# Substitutions in a nanobody modelled against a cupin

The site on this cupin from Acidobacteriota posed a mixed chemical problem. Its strands and loops placed nonpolar side chains beside lysines and glutamates, so a binder had to cover hydrophobic surface while accommodating charges of both signs.

Target sequence: MQNIEFIGTLELGGEISAVENKNARQLFNGVRRQIMEVTLSGEAVLPKHKAAEPITVLCLAGKGVFLAGEELQEEQILETGTLITLEANVPHEVIAKPGLRILVTKFKQDQS

Starting nanobody: EVQLVESGGGLVQAGGSLRLSCVASGITLSNNFIAWYRQPPGNERDWVATIDDDSTSYADSVKGRFTVSRDNAKNTLYLQMNSLEPEDTATYYCWDGQGAIWGQGTLVTVSS

Modelled complex:
């Protein structure tokens, strides 16, 4: 029986590549959770939106700002090691300042 | 080069339906956070709907009337808009998280 799935060793810190201005790649997708790595560069913005699932966000490298709430009134600075959580259905926006790499884990609902 | 091209807009009477398309080139939509936004005349751009992996989310004002979907074989994102209201009048844009880019927009006008 194999219970561990090795996804990879993620790099913390370092420079954000300017050649690929943005990259979103799925590291894992299972029944109860999805893990995404998102890179924003060149002061890119992930514009205001919301998701049906709660998430966690861990900053792997760079700097940015995470905004949340109906009026984007809540602000959290993201820098390497910053970890936040966000409830389902809360509008949010992410701004790179000027580059940011984050790990986003989405927590899926029990389907039963 | 990453490009997004919206189409399908037009003039429709209240209660009618339209289907918008967003064709992507230079990226593969199946791996991306992809969203529809709209900009009503004289107003800021508002979030409408998101498709992320198998998950969809909608703004409260369009929930139950709009459906977002994608066709991976055609690399195309769709927005089916039913029961249109004059308040839905706007230029509709698709947004791609991977390229952090906007399309040129397609105008939807809903007459009373």
């Amino acid at each position: 029986m194999q219970n561990i799935e090795f996804i990879g060793t993620l790099e913390l810190g370092g420079e954000i590549s300017a050649v690929e201005n943005k990259n979103a790649r799925q590291l894992f997708n299972g029944v109860r959770r999805q893990i995404m790595e998102v890179t924003l560069s060149g002061e890119a913005v992930l514009p205001k939106h919301k998701a049906a699932e709660p998430i966690t966000v861990l900053c792997l490298a760079g700097k940015g700002v995470f905004l949340a709430g109906e009026e984007l009134q809540e602000e959290q600075i993201l820098e390497t090691g910053t970890l936040i959580t966000l409830e389902a259905n809360v509008p949010h926006e992410v701004i790179a300042k000027p580059g940011l790499r984050i790990l986003v884990t989405k927590f899926k609902q029990d389907q039963s | 080069e990453v490009q997004l091209v919206e189409s399908g807009g037009g003039l429709v009477q209240a209660g009618g339906s339209l289907r918008l398309s967003c064709v992507a080139s230079g990226i593969t939509l199946s791996n991306n956070f992809i969203a529809w936004y709209r900009q009503p005349p004289g107003n800021e751009r508002d979030w409408v709907a998101t498709i992320d992996d198998d998950s969809t989310s909608y703004a409260d004002s369009v929930k139950g009337r709009f459906t977002v979907s994608r066709d991976n074989a055609k690399n195309t994102l769709y927005l089916q808009m039913n029961s249109l209201e004059p308040e839905d009048t706007a230029t509709y844009y698709c947004w791609d998280g991977q390229g952090a880019i906007w399309g040129q927009g397609t105008l939807v006008t809903v007459s009373s």

All structures and changes in binding described here were predicted, and none was measured. Numbering is sequential along each chain rather than by an antibody scheme.

In the starting design, framework residues Y37, W47 and W102, with F33 of CDR1 and W95 of CDR3, lay against the target loop L46–K50. Binder D52 and D60 formed salt bridges with target K106 and K50, respectively. Each variant was made from, and compared with, the best design so far.

## 1. D53→G

D53→G in CDR2 made the nanobody more likely to bind, by the model, and was carried forward. The aspartate had hydrogen-bonded to target N29, whereas glycine only grazed target Q26, Q34 and M36. Binder D54 took over the N29 bond and the D52 backbone bonded to target Q34, although binder A100 lost its packing on target K22. Removing the side chain may have let the loop settle differently.

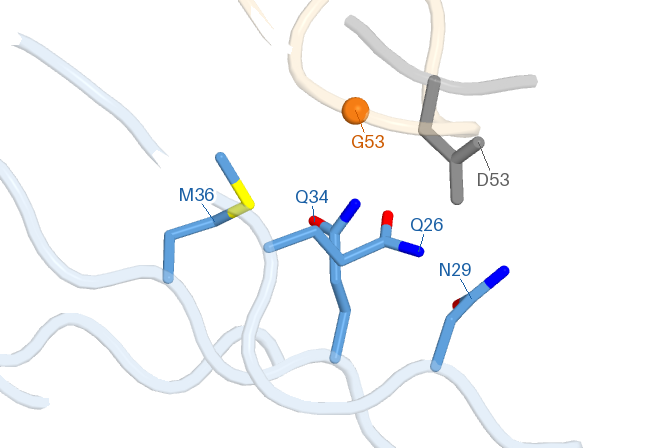
D53→G near target Q26, N29, Q34 and M36, with the old side chain gray, the new one orange and target residues blue. Dashes in these pictures mark polar contacts in a single prediction; a bond that most other predictions lack is treated as absent in the text.

## 2. S55→H

With S55→H in CDR2, modelled binding became far less likely, and the substitution was dropped. Serine had sat in light contact with target Q34, E53 and K106. The variant could not be placed reliably on the target, perhaps because a ring did not fit among these polar side chains.

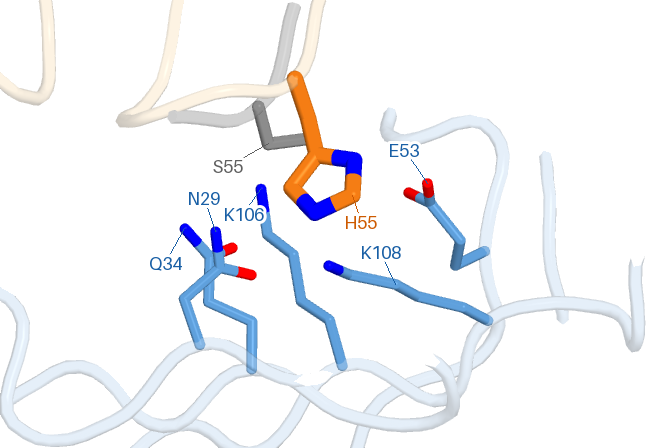
S55→H with target Q34, E53 and K106.

## 3. F33→L, D52→M, G99→N

The variant with F33→L, D52→M and G99→N was far less likely to bind, by the model, and was set aside. No dependable complex emerged. F33 had packed on target L46 and H49, D52 had paired with target K106, and G99 in CDR3 had lacked a steady partner. Methionine cannot form a salt bridge, but its effect was not isolated.

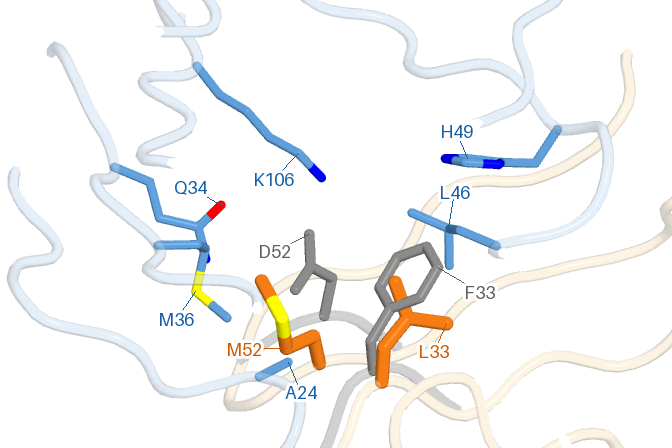
D52→M and F33→L, laid onto the earlier design's pose, with target L46, H49 and K106.

## 4. S57→V, A100→M

Combining S57→V in CDR2 with A100→M in CDR3 raised the predicted likelihood of binding, and both were kept. Two small residues with marginal contacts gave way to larger nonpolar ones: V57 packed on target K50, A51 and A52, and M100 on target K22, N23 and L40.

The binder shifted, adding W47 packing on target K48 and a backbone hydrogen bond between Q98 and target A24, while bringing D60 near the like-charged target E70. The two bonds gained in variant 1 disappeared, as did F33 packing on target L46. The added nonpolar contact plausibly outweighed these costs, though neither substitution could be credited alone.

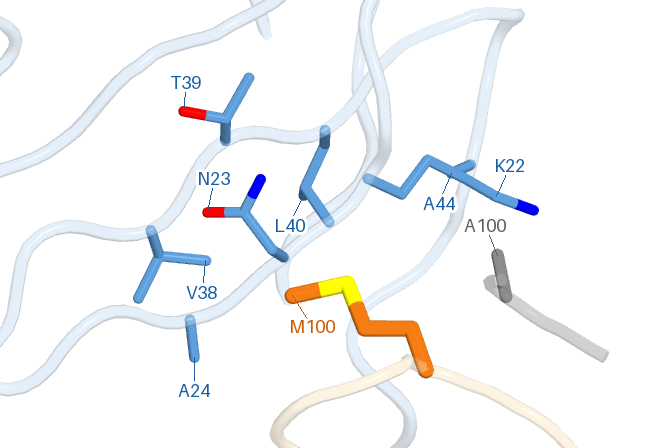
A100→M with target K22, N23 and L40.

## 5. W95→V, Q98→Y

The model rated W95→V with Q98→Y, both in CDR3, far less likely to bind, so neither was retained. Valine lost the tryptophan's packing on target L46 and P47. Tyrosine packed on target M36, V38 and L46, but the backbone bond to target A24 was gone. Binder M100 also left target K22 and L40, and D52 approached the like-charged target E53. The new aromatic contact apparently could not compensate.

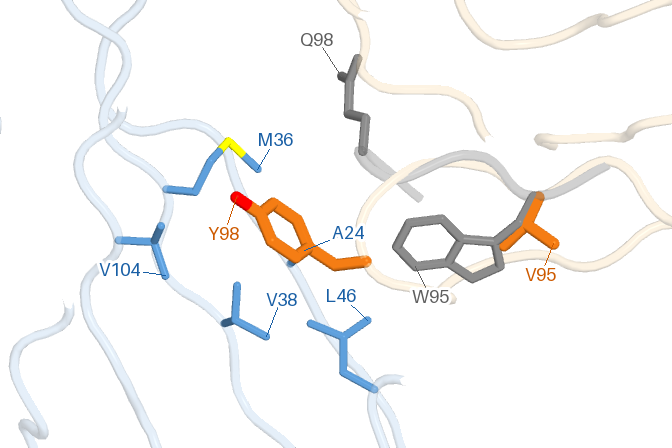
Q98→Y and W95→V with target A24, M36, V38 and L46, the old binder laid onto the new pose.

## 6. V57→G, G99→S

V57→G together with G99→S left the design far less likely to bind, by the model, and the pair was discarded. Glycine only brushed target K50, where valine had covered K50–A52. Binder W47 and M100 lost contact with target K48 and N23, respectively, although S55 bonded to target E53. Position 99 grazed target K22 before and after, which suggested that removing valine was the main cost.

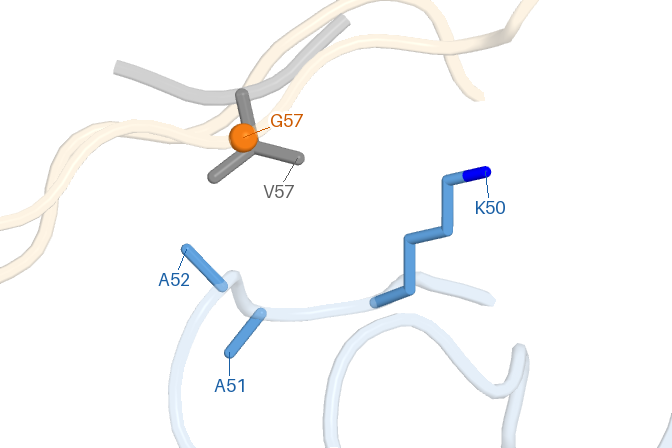
V57→G with target K50, A51 and A52.

## 7. Y58→E, W95→K, G99→M

For Y58→E in CDR2, W95→K and G99→M, the computed chance of binding fell sharply, and none was kept. The binder's placement became uncertain. Y58 and G99 had made only glancing contacts, while W95 had covered target L46 and P47. A charged lysine probably suited that nonpolar patch poorly.

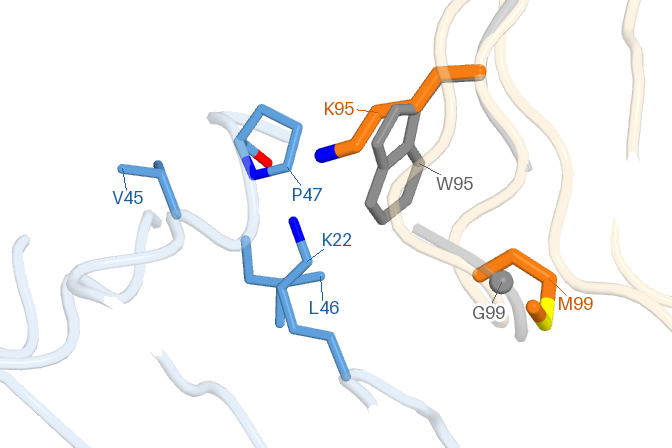
W95→K and G99→M, laid onto the earlier design's pose, with target K22, L46 and P47.

## 8. D54→G, G97→L, M100→S

D54→G, G97→L and M100→S gave a variant less likely to bind, by the model, which was not adopted. Position 54 had no steady contact either way. L97 in CDR3 packed on target A24, which binder Q98 now bonded through its side chain instead of its backbone. Serine kept target K22 but lost N23 and L40, possibly outweighing the leucine's contribution.

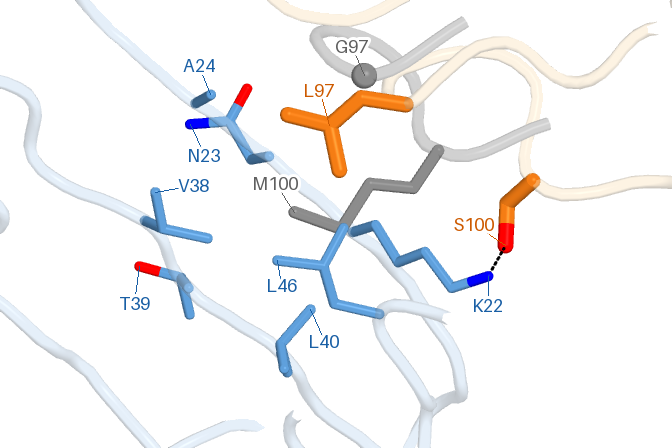
M100→S and G97→L with target K22, N23, A24 and L40.

## 9. F33→L, G53→D, M100→S

Binding was predicted to be far less likely with F33→L, G53→D and M100→S, and the variant was rejected. It yielded no reliable pose. The substitutions removed the ring on target H49, reversed variant 1 and shortened the side chain that had reached target L40. Any of these could have contributed.

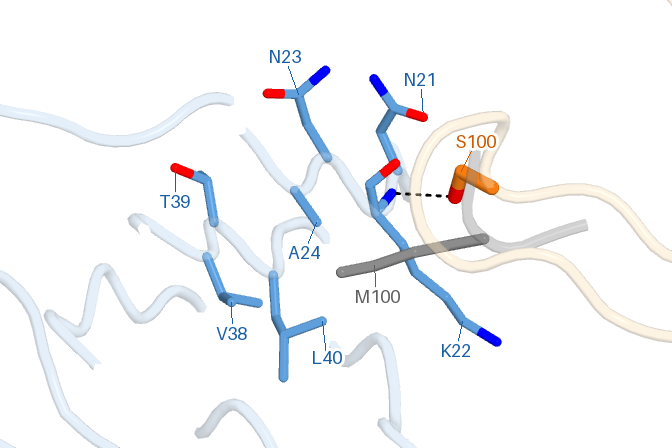
M100→S with target K22, N23 and L40.

## 10. S55→Y, G97→M, M100→K

S55→Y, G97→M and M100→K were also dropped, the model finding the combination far less likely to bind. No convincing complex formed. Tyrosine may have crowded target A52 and E53, and lysine would have put positive charge beside target K22. The glycine replaced at 97 had only skimmed target A24.

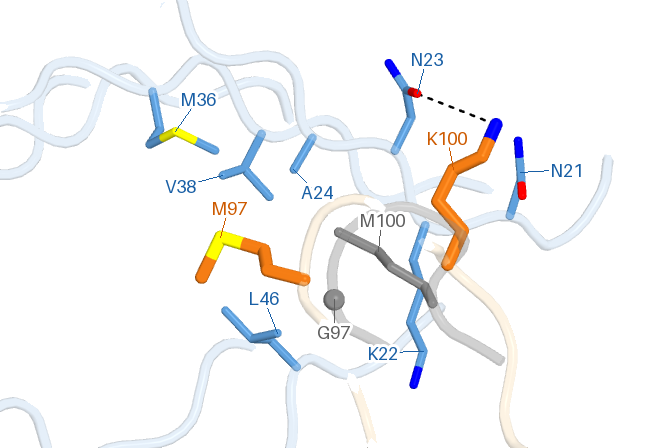
M100→K and G97→M with target K22, N23 and A24.

## 11. D52→I, V57→Y

Pairing D52→I with V57→Y greatly lowered the modelled likelihood of binding, and both were discarded. The pose was unresolved. Isoleucine removed the charge facing target K106, while tyrosine may have been too large for valine's place against target K50–A52.

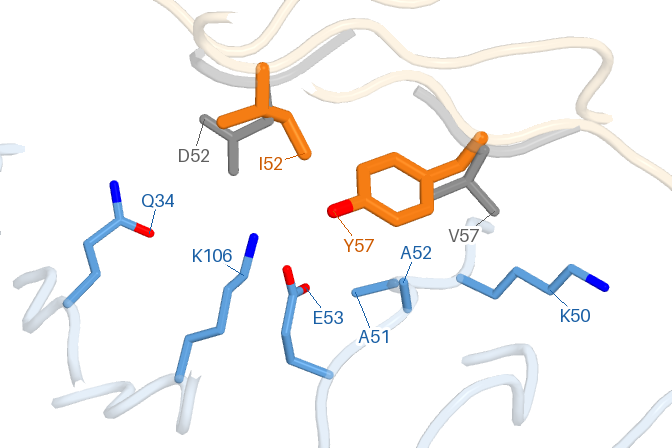
V57→Y and D52→I, laid onto the earlier design's pose, with target K50, A51, A52 and K106.

## 12. D52→A

D52→A alone made the nanobody far less likely to bind, by the model, and aspartate was retained. Again there was no trustworthy pose. Alanine adds no bulk, so the result pointed to loss of the salt bridge with target K106, consistent with methionine and isoleucine at this position.

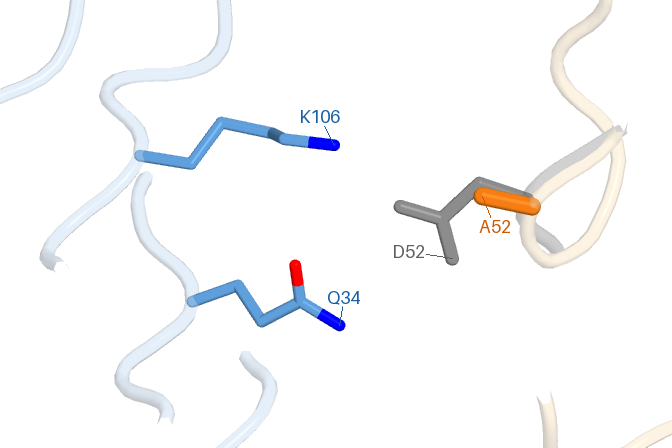
D52→A, laid onto the earlier design's pose, with target Q34 and K106.

## 13. V57→T, W95→F, G97→R

With V57→T, W95→F and G97→R, predicted binding was far less likely, and the set was abandoned. The binder found no clear placement. Threonine added polarity against target K50–A52, phenylalanine offered target L46 and P47 a smaller ring, and arginine added bulk and charge near target A24. Their effects could not be separated.

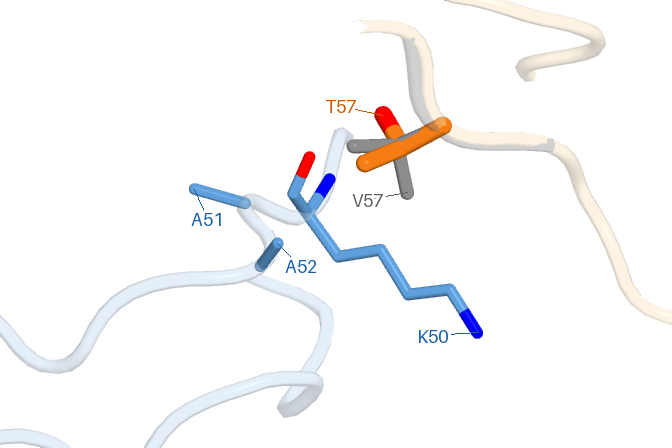
V57→T, laid onto the earlier design's pose, with target K50, A51 and A52.

## 14. F33→Q

The single substitution F33→Q was less likely to bind, by the model, and was not kept. Phenylalanine had packed on target H49, which glutamine hardly reached. A new hydrogen bond from binder S55 to target E53 apparently did not offset the lost ring contact.

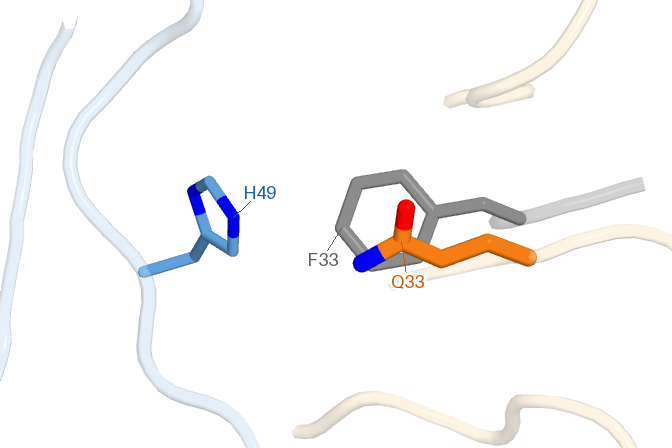
F33→Q with target H49.

## 15. V57→I

V57→I reduced the computed likelihood of binding, so valine stayed. Both residues packed on target K50, A51 and A52, and binder N32 gained a hydrogen bond to target Q34. These contacts did not explain the decline.

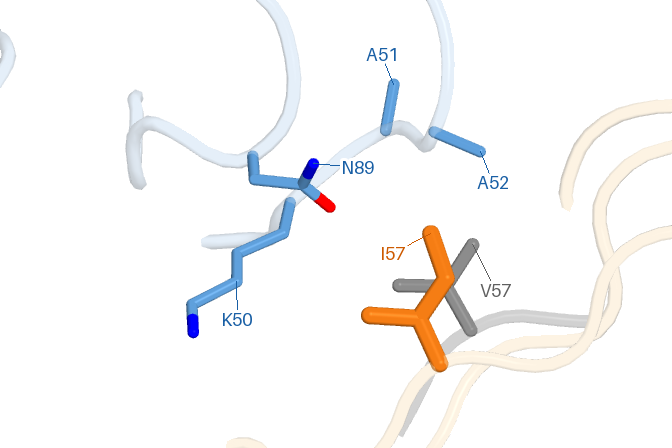
V57→I with target K50, A51, A52 and N89.

## 16. F33→D

After F33→D, the design was far less likely to bind, by the model, and the substitution was rejected. No stable placement was predicted. Like glutamine, aspartate removed the ring from target H49, and partly burying its charge may have added a further cost.

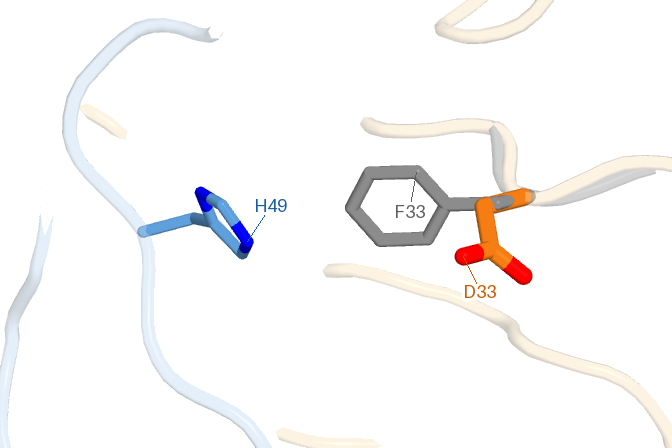
F33→D with target H49.

## 17. F33→Q, T56→I, G97→F

The model found F33→Q, T56→I and G97→F together more likely to bind, and all three were carried forward. Q33 only grazed target H49 and K106, but F97 now packed on target H49 and L46, the latter vacated by binder W95. Binder Q98 gained packing on target M36, and S55 bonded to target E53. Position 56 in CDR2 had no steady contact before or after.

Because F33→Q alone had been unfavorable, the gain presumably came from its companions. Most plausibly, F97 supplied from CDR3 the aromatic contact that CDR1 had given up.

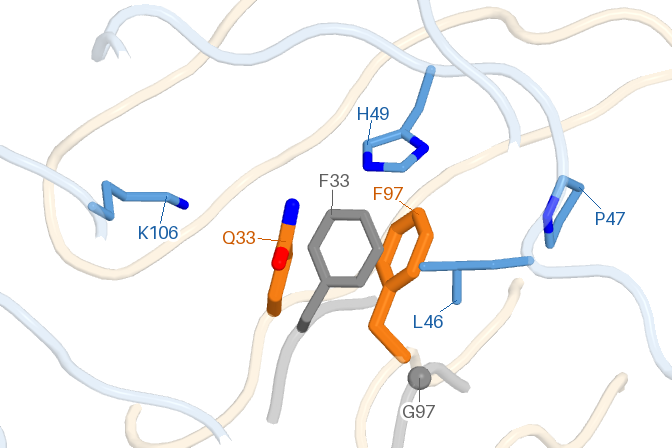
G97→F and F33→Q with target L46, P47, H49 and K106.

## 18. L29→I, I34→L, G99→S

L29→I and I34→L in CDR1, with G99→S, made binding more likely, by the model, and were retained. Neither CDR1 position contacted the target steadily, and position 99 still only brushed target K22. The contacts offered no explanation, although an effect on loop conformation was possible.

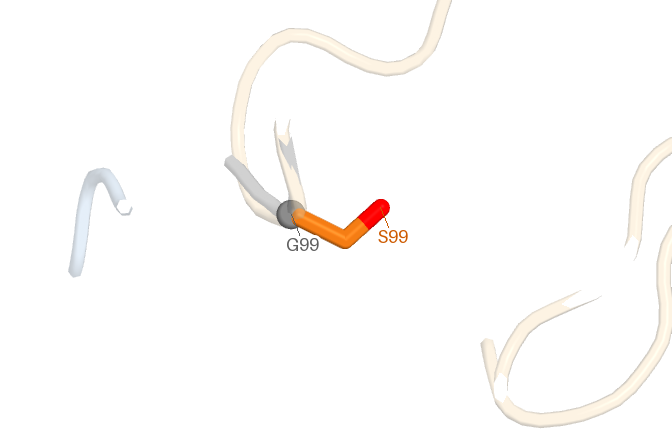
G99→S, with no target residue close enough to be drawn.

## Final design and preferences of the site

Variant 18 was the best overall. It had a confidently modelled interface and was far more likely to bind than the starting nanobody, by the model.

Final sequence: EVQLVESGGGLVQAGGSLRLSCVASGITISNNQLAWYRQPPGNERDWVATIDGDSIVYADSVKGRFTVSRDNAKNTLYLQMNSLEPEDTATYYCWDFQSMIWGQGTLVTVSS

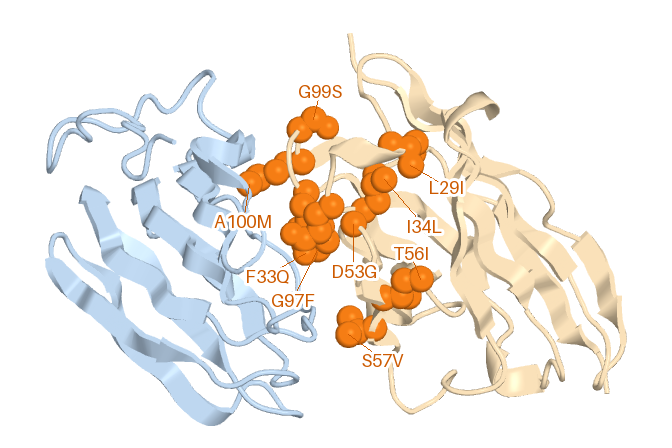
The final complex, with the target pale blue, the binder pale orange and side chains that differ from the start as orange spheres.

The predictions favored aromatic cover for the target loop L46–K50. Binder Y37, W95 and W102 packed on P47, W47 on H49 and K50, and F97 on L46 and H49, while Y37 also hydrogen-bonded to the loop backbone. On either side, they favored nonpolar side chains of suitable size: a compact valine at 57 against target K50–A52, and a long methionine at 100 reaching target K22, N23 and L40.

Among polar contacts, the best supported was binder D52 with target K106. The final design also kept D60 paired with target K50 and the Q98 backbone bonded to target A24. Small residues were preferred in CDR2, with glycine at 53 and serine at 55 beside target E53.

The predictions argued against removing the charge at 52, placing a ring at 55, or losing aromatic contact with target H49 without replacing it. Even isoleucine at 57 was disfavored. Replacing W95 or M100 also appeared costly, although those substitutions were only tested alongside others.